Target, a secreted bacterial protein: MKRLILAALLFFPLASNATTFNCKAIQEGQIDSGSQKSSVETRLDVMDKSMKVSMGGKTWRLGFIGEKSIAKMYATPDGGIAVTYIDNGSDPVFVMRPTNNDGQSALYTLSLCSEI

Starting binder, a nanobody (VHH): EVQLVESGGGLVQPGGSLRLSCTASGMTGVILIMGWYRQAPGNQRELAATIIVGNLTAYADSVKGRFTISRDKNTVYLQMNSLKPEDTAVYYCHLLTLGPRGKWEEYWGQGTQVTVSS

Predicted structure:
């Protein structure tokens, strides 16, 4: 399998390294922001099997739940915070979907990310 | 149930243009990603172009500058210009939906043949 020969590089020992991003989170659609979209600084510490997300003074620890195409999904155990990491070959984008206990959800696009 | 209806494929000469379209219906949750993957004979399916929520786009290096992806509601379009023989492939519409609490669903179209040949 010609395309799997390079997969041998995946067997190198993995350090417990996080790649940290600082992104601007923009809510798609309004919640309580008046007439204008606003952005919130969001920090993401991304690891292979987990992610830590900090936004608005709150922090969540997310576990990896799967990968489909170019998207990797991380979520809290109850799914109350779900974050999709999208690696499309350019600057990373994240999509964050908080869901409260009443089943209401918001949607944030996290872009303009800088690695720190 | 989710349906993806694809159109726009065909046979063109090198340097020609085609426009693919794909309309999604029956989804629960929001459209997170729509895009196009392609598969040439004997190869794995590979990304050609994608558009995500917030209208951010990305392209494979091999198609940058020649292909343009766009979306209108539930329909994604791929404008393919300056087509080359190496663009010959079956093009599959791709849909990823995102529901509450991280519920996500992935769907694929049936495929549309694009053949670039002199």
């Amino acid at each position: 399998m010609k395309r799997l020969i390079l997969a041998a590089l995946l067997f190198f020992p993995l350090a417990s390294n996080a790649t940290t991003f600082n992104c601007k989170a923009i809510q798609e659609g309004q919640i309580d922001s008046g007439s204008q979209k606003s952005s919130v600084e969001t920090r993401l510490d991304v690891m292979d099997k987990s992610m830590k997300v900090s936004m608005g003074g709150k922090t969540w620890r997310l576990g990896f739940i799967g990968e489909k195409s170019i998207a990797k999904m991380y979520a809290t155990p109850d799914g109350g915070i779900a974050v999709t990491y999208i690696d499309n070959g350019s600057d990373p984008v994240f999509v964050m979907r908080p869901t409260n206990n009443d089943g209401q959800s918001a949607l944030y696009t996290l872009s303009l990310c800088s690695e720190i | 149930e989710v349906q993806l209806v694809e159109s726009g494929g065909g046979l063109v000469q090198p340097g020609g243009s085609l426009r693919l379209s794909c309309t999604a219906s029956g989804m629960t949750g929001v459209i997170l990603i729509m895009g196009w993957y392609r598969q040439a004979p004997g190869n794995q399916r590979e990304l050609a172009a994608t558009i995500i929520v917030g209208n951010l786009t990305a392209y494979a290096d091999s198609v940058k500058g020649r292909f343009t992806i766009s979306r209108d509601k539930n329909t994604v379009y791929l404008q393919m210009n300056s087509l080359k023989p190496e663009d010959t492939a079956v093009y599959y519409c791709h849909l990823l939906t995102l529901g509450p609490r991280g519920k996500w669903e992935e769907y694929w179209g049936q495929g549309t043949q694009v053949t670039v040949s002199s």

The site lies mostly on the target's strands, where I65, M73, A82, I86, V93 and V95 offer nonpolar surface alongside K68, T84, R97 and T109. Target loops add E28, S69, I70, D78, G79, N88 and L107. The nanobody engages this surface with all three CDR loops, and its numbering is sequential rather than by an antibody scheme. All structures and effects on binding described here are computed predictions, not laboratory measurements.

## Candidate 1: V53I/G102Y

V53I/G102Y is expected to reduce affinity relative to the starting design. In CDR2, V53 rests against target E28, V95 and L107, whereas isoleucine only grazes target V95 and T109. In CDR3, Y102 presses on target I65, M73, G79 and A82, which glycine hardly reaches, but neighboring binder R101 loses hydrogen bonds to target D78 and T99. Added bulk at either position may be responsible.

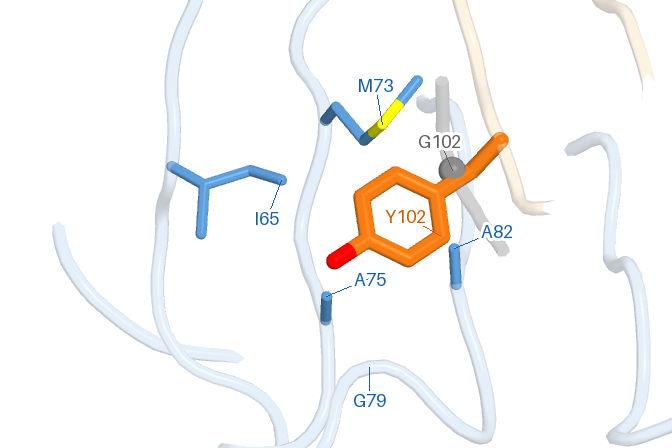
G102Y beside target I65, M73, G79 and A82, with the old side chain in gray, the new one in orange and target residues in blue. The close-ups each come from a single predicted structure, whose polar contacts are dashed; the text counts only contacts that most of the models share.

## Candidate 2: V30Y/R101S

With V30Y/R101S, the nanobody is less likely to bind, by the model. Y30 in CDR1 keeps valine's contact with target L107 and adds a hydrogen bond to the target's S105 backbone. In CDR3, R101 hydrogen-bonds to the backbone of target D78 and N100 and lies against G79 and T99, while serine holds no lasting contact. That loss plausibly outweighs the new bond.

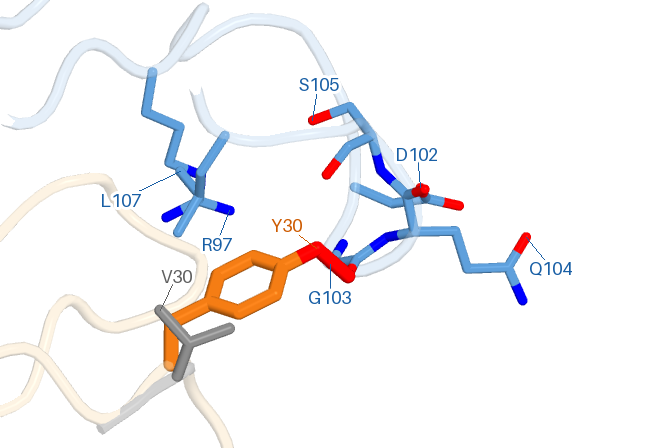
V30Y with target R97, S105 and L107.

## Candidate 3: L96D/G99N

The CDR3 pair L96D/G99N is computed to be strongly unfavorable. In the running best, L96 leans on target K68 and the G99 backbone hydrogen-bonds to target R97. The model cannot place the mutant reliably, so there are no new contacts to read. Aspartate might seem a natural partner for lysine, but nothing here supports a salt bridge.

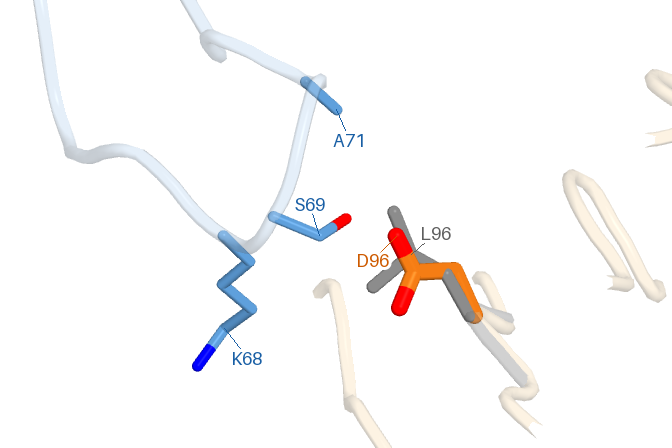
L96D, overlaid on the earlier design's pose, with target K68, S69 and A71.

## Candidate 4: L56K

L56K, in CDR2, is expected to lower affinity. Lysine still meets target V93, as leucine does, but a charged side chain is probably a poorer match for that nonpolar neighbor. Elsewhere, binder Y37 gains a hydrogen bond to target S69, while binder R101 loses its bonds to the backbone of target D78 and N100.

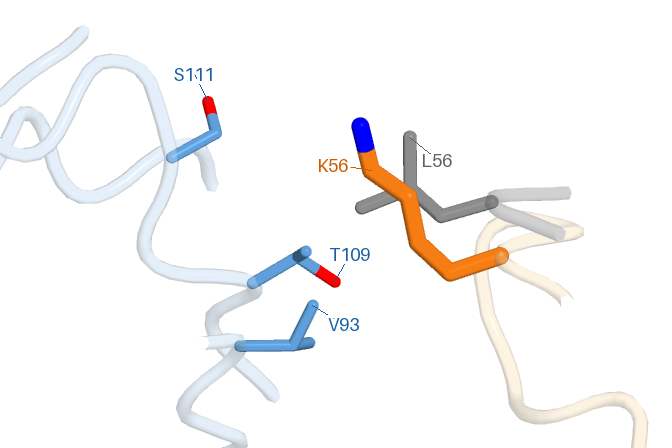
L56K near target V93, T109 and S111.

## Candidate 5: G54K/W104I

G54K/W104I is computed to be roughly neutral and is not kept. CDR2 position 54 only brushes target E28 as either glycine or lysine. In CDR3, W104 spreads over target G66, E67, K68, A71, K72 and M73, while isoleucine covers K68, M73 and T84. A smaller hydrophobic residue appears tolerable in this combination, although binder L32 and L96 lose their respective contacts with target T84 and K68.

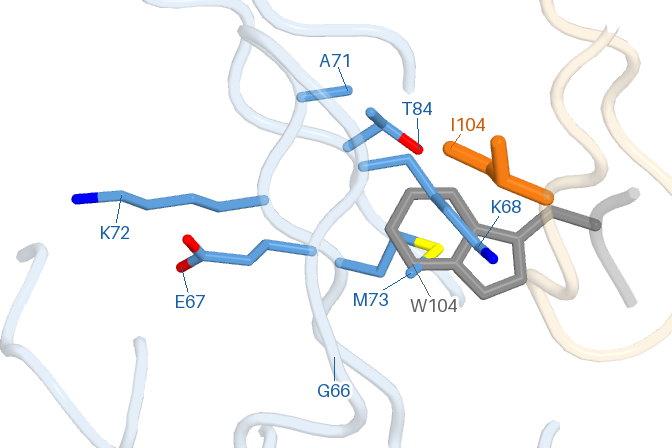
W104I among target K68, A71, M73 and T84.

## Candidate 6: A58V/G99D

By the model, A58V/G99D makes binding less likely. CDR2 position 58 touches target N88 before and after. In CDR3, aspartate loses the backbone hydrogen bond that G99 makes to target R97, and binder P100 forms one instead. Binder R101 also gives up contacts with target D78, G79 and T99, which suggests that replacing the flexible glycine rearranges the loop.

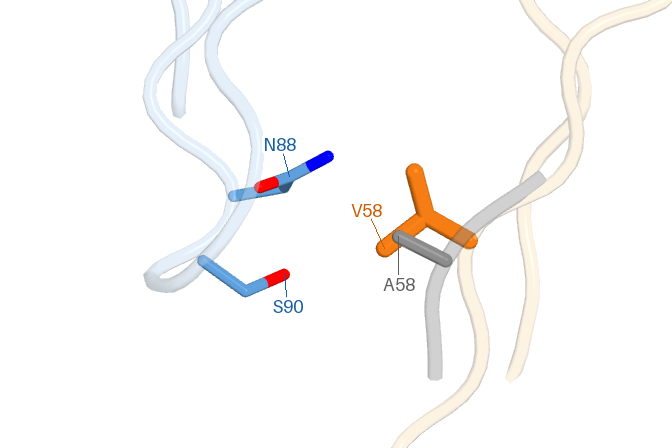
A58V next to target N88 and S90.

## Candidate 7: V30Y/E106T

A large drop in affinity is expected for V30Y/E106T. In the running best, V30 sits on target L107 and E106, in CDR3, lies against target K68. The mutant has no dependable pose. Removing an acidic residue beside that lysine could be costly, but V30Y is also present in an earlier losing pair, so the blame cannot be assigned.

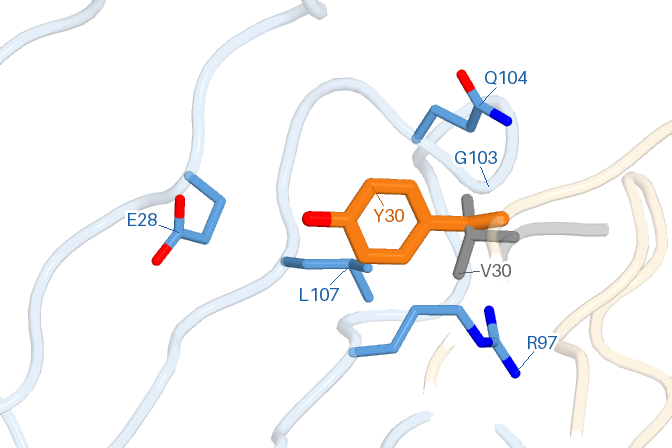
V30Y with target E28, R97 and L107.

## Candidate 8: L96V

L96V alone leaves the nanobody far less likely to bind, by the model. Leucine reaches target K68, and with valine no trustworthy complex emerges. Hydrophobicity alone therefore seems insufficient here. Leucine's length or shape may be needed to meet the lysine or to support CDR3, which would also fit the result for L96D/G99N.

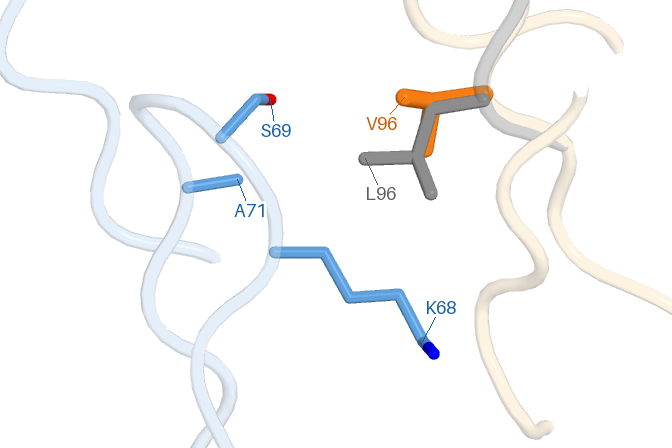
L96V, superimposed on the earlier design's pose, with target K68, S69 and A71.

## Candidate 9: A58V

A58V by itself is expected to enhance affinity, and it becomes the running best. Valine keeps alanine's contact with target N88 and presumably fills the space there more fully. Binder framework residue Y37 gains a hydrogen bond to target S69, though that bond also appears in losing candidates. This result points to G99D as the liability in candidate 6.

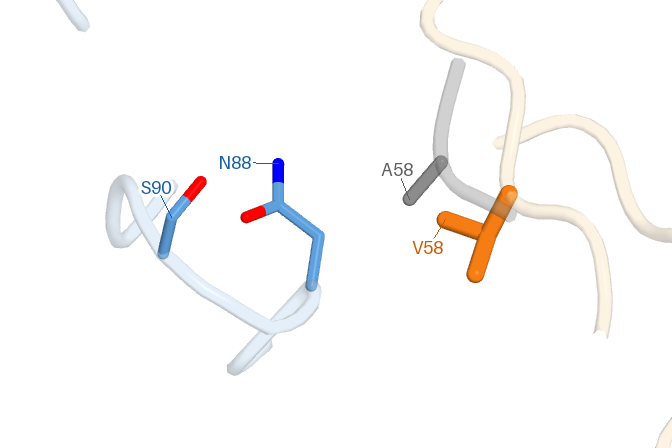
A58V next to target N88 and S90.

## Candidate 10: L56I/R101N

Added to the A58V design, L56I/R101N is computed to be highly unfavorable. Isoleucine preserves leucine's contact with target V93. Asparagine, however, only skims target G79 and loses arginine's hydrogen bonds to target D78, T99 and N100. The shorter reach at 101 is the more visible explanation, but a cost from L56I cannot be excluded.

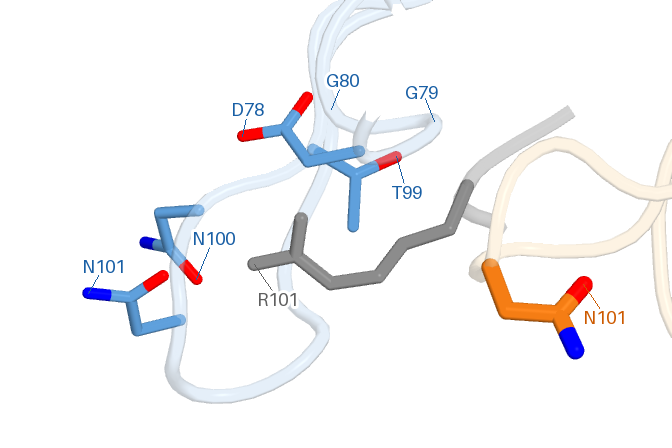
R101N facing target D78, G79, T99 and N100.

## Candidate 11: I33L/G102A

I33L/G102A is more likely to bind, by the model, and both mutations join A58V in the running best. In CDR1, position 33 trades firm contact with target I86 for light touches across S69, I70, A71 and I86. In CDR3, alanine settles against target M73, where glycine only grazes G79 and A82. Binder W104 gains contact with target G66 but loses a hydrogen bond to T84. A methyl group may suit position 102 better than the earlier tyrosine, though neither mutation is tested alone.

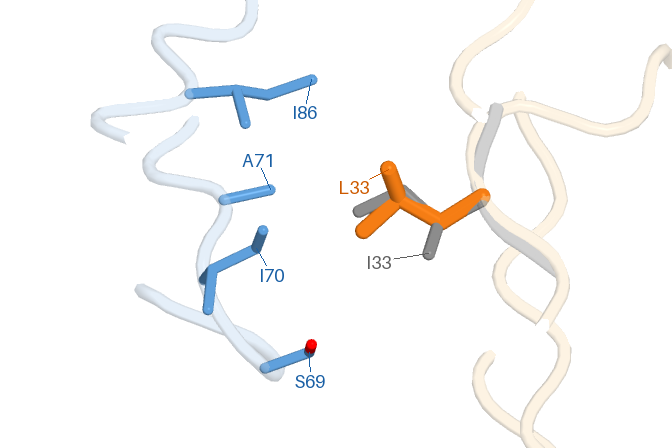
I33L among target S69, I70, A71 and I86.

## Candidate 12: R101G

R101G is expected to reduce affinity. In the running best, arginine forms a salt bridge with target D78, hydrogen-bonds to D78, T99 and N100, and lies along G79. Glycine retains only faint contact with target D78, G79 and R97. This single mutation supports the inference that shortening residue 101 also hurts the serine and asparagine candidates.

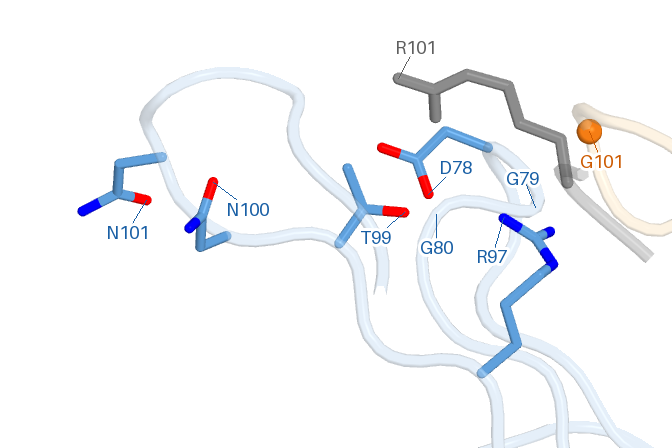
R101G with target D78, G79, R97, T99 and N100.

## Candidate 13: L32I/V58I

L32I/V58I is computed to be favorable, and both mutations are carried forward. I32 in CDR1 keeps leucine's contacts with target T84 and V95, while I58 stays on target N88 and lets go of I70. The gains lie elsewhere: binder L33 closes onto target I86, and binder V53 contacts target E28 and makes a backbone hydrogen bond to T109. Binder R101 loses its hold on target D78 and G79, so better seating of CDR1 and CDR2 may more than compensate.

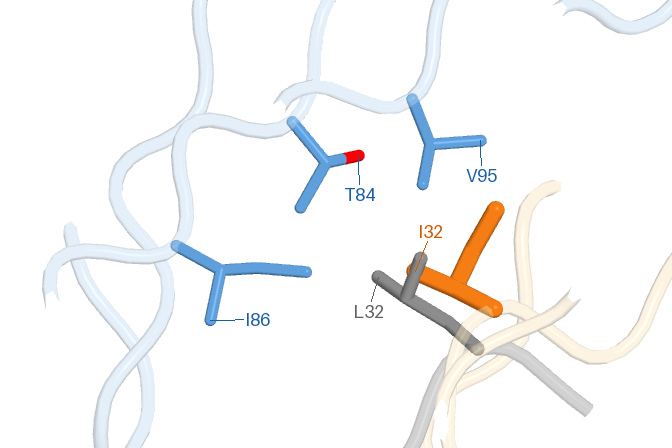
L32I beside target T84, I86 and V95.

## Candidate 14: R101Y

Affinity is expected to stay about the same with R101Y, so arginine remains. In this running best, R101 has only glancing contact with target D78, G79 and R97. Tyrosine lies against target G79, T99 and G103 and hydrogen-bonds to the N100 backbone. Meanwhile, the bond to target R97 passes from binder G99 to L98, and binder A102 leaves target G79. The gains and losses appear to balance.

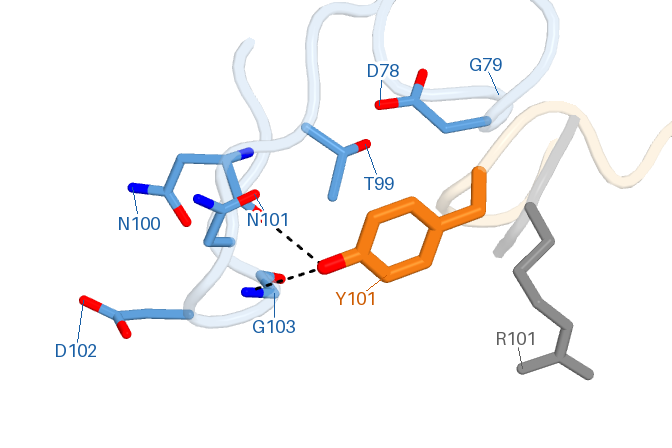
R101Y near target G79, T99, N100 and G103.

## Candidate 15: I58T/L96G

The model makes I58T/L96G much less likely to bind. Threonine only brushes target N88 and S90, where isoleucine sits firmly on N88, and glycine loses leucine's contact with target K68. The nanobody shifts, pulling its V30 and V53 off target L107 and its I32 off target T84. Given the L96V result, L96G is a likely cause, though the polar residue at 58 may contribute.

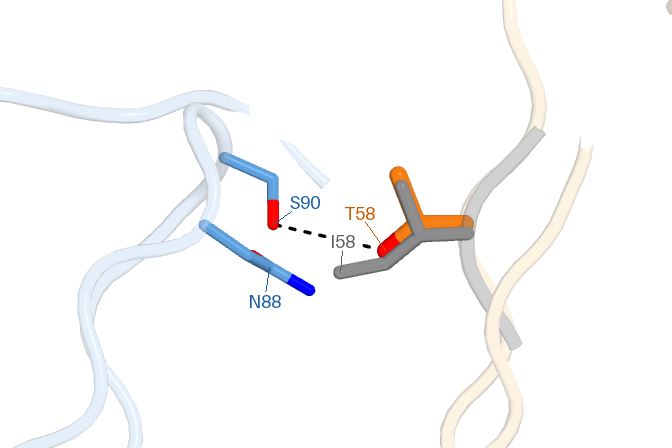
I58T with target N88 and S90, the old binder overlaid on the new pose.

## Candidate 16: I58F

I58F is computed to be essentially neutral, and I58 stays. Phenylalanine keeps the contact with target N88 and extends to target I86 and V93. There is evidently room for a ring, but the contacts do not explain why the wider coverage brings no benefit.

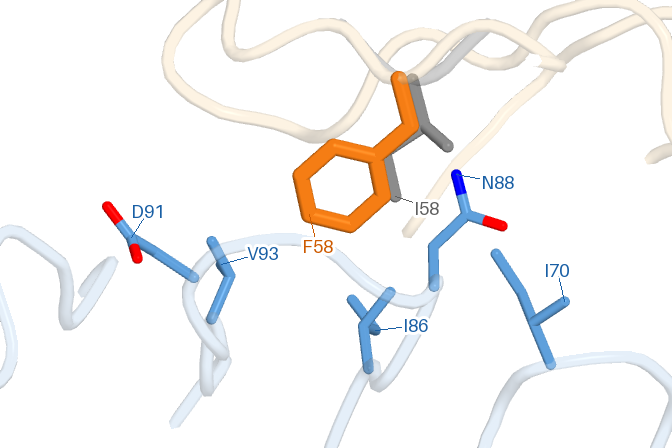
I58F among target I70, I86, N88 and V93.

## Candidate 17: V53W/W104L

V53W/W104L is expected to reduce affinity sharply. Tryptophan at 53 only skims target V95 and L107, losing valine's close fit and its backbone hydrogen bond to target T109. In the running best, W104 covers target I65, M73, A75, A82 and V83 and hydrogen-bonds to T84, whereas leucine reaches just K68 and M73. The binder also moves on the target. Crowding at 53 and lost aromatic surface at 104 are both plausible, although the tolerance of G54K/W104I in an earlier background casts some suspicion on V53W.

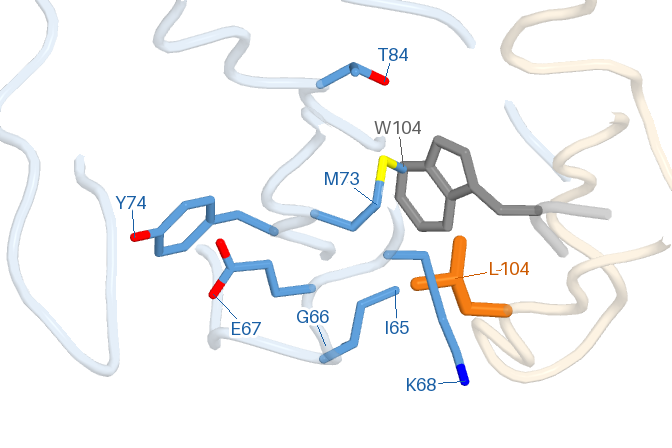
W104L with target I65, K68, M73 and T84.

## Candidate 18: I52V/I58F

By the model, I52V/I58F is about as likely to bind as the running best, and it is not adopted. Shortening CDR2 residue 52 keeps its contact with target I86 but drops V93. F58 reaches both of those target residues as well as N88, so the ring may cover what valine gives up.

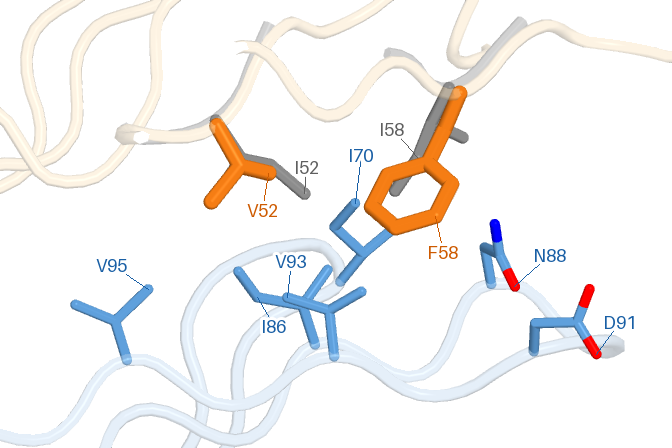
I52V and I58F beside target I86, N88, V93 and V95.

## The resulting design and what the target favors

The overall best is candidate 13, which carries L32I/I33L/A58I/G102A. It has a confidently predicted interface and, by the model, is far more likely to bind than the starting nanobody.

Final sequence: EVQLVESGGGLVQPGGSLRLSCTASGMTGVIILMGWYRQAPGNQRELAATIIVGNLTIYADSVKGRFTISRDKNTVYLQMNSLKPEDTAVYYCHLLTLGPRAKWEEYWGQGTQVTVSS

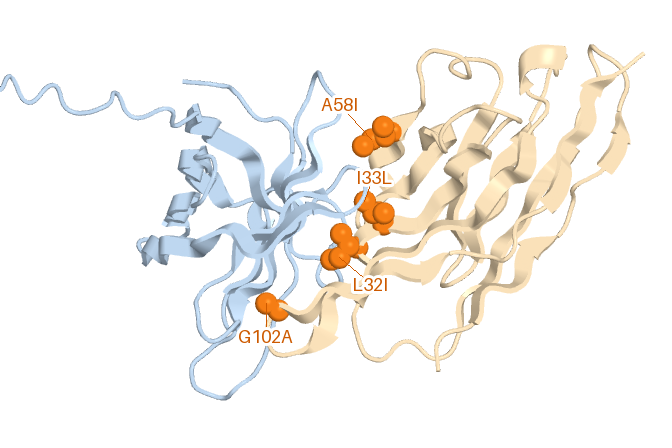
The whole final complex, with the target in pale blue, the binder in pale orange and side chains that differ from the start as orange spheres.

The predictions favor a mostly hydrophobic binder surface, with medium-sized aliphatic residues in CDR1 and CDR2. In CDR1, V30 meets target L107, I32 meets target T84 and V95, and L33 meets target I70 and I86. In CDR2, I52 and L56 share target V93, while V53 fits against target E28, V95 and L107 and bonds through its backbone to T109. Binder position 58, against target N88, prefers valine to alanine; isoleucine is part of a further gain, and phenylalanine does about as well as isoleucine.

In CDR3, the predictions most clearly favor keeping L96 against target K68, with binder E106 best left alongside it. They also favor G99, whose backbone bonds to target R97, and a small residue such as alanine at 102. Position 101 suits a long side chain able to hydrogen-bond, either arginine or, in the final background, tyrosine. Binder W104 covers the nonpolar patch around target M73, although it is not shown to be irreplaceable.

The clearest things to avoid are shortening binder L96, lysine at 56, aspartate at 99 and a short residue at 101. Larger residues at 30 and 53, tyrosine at 102 and threonine at 106 also look unpromising, but each appears only in paired mutations, so their individual predicted costs remain uncertain.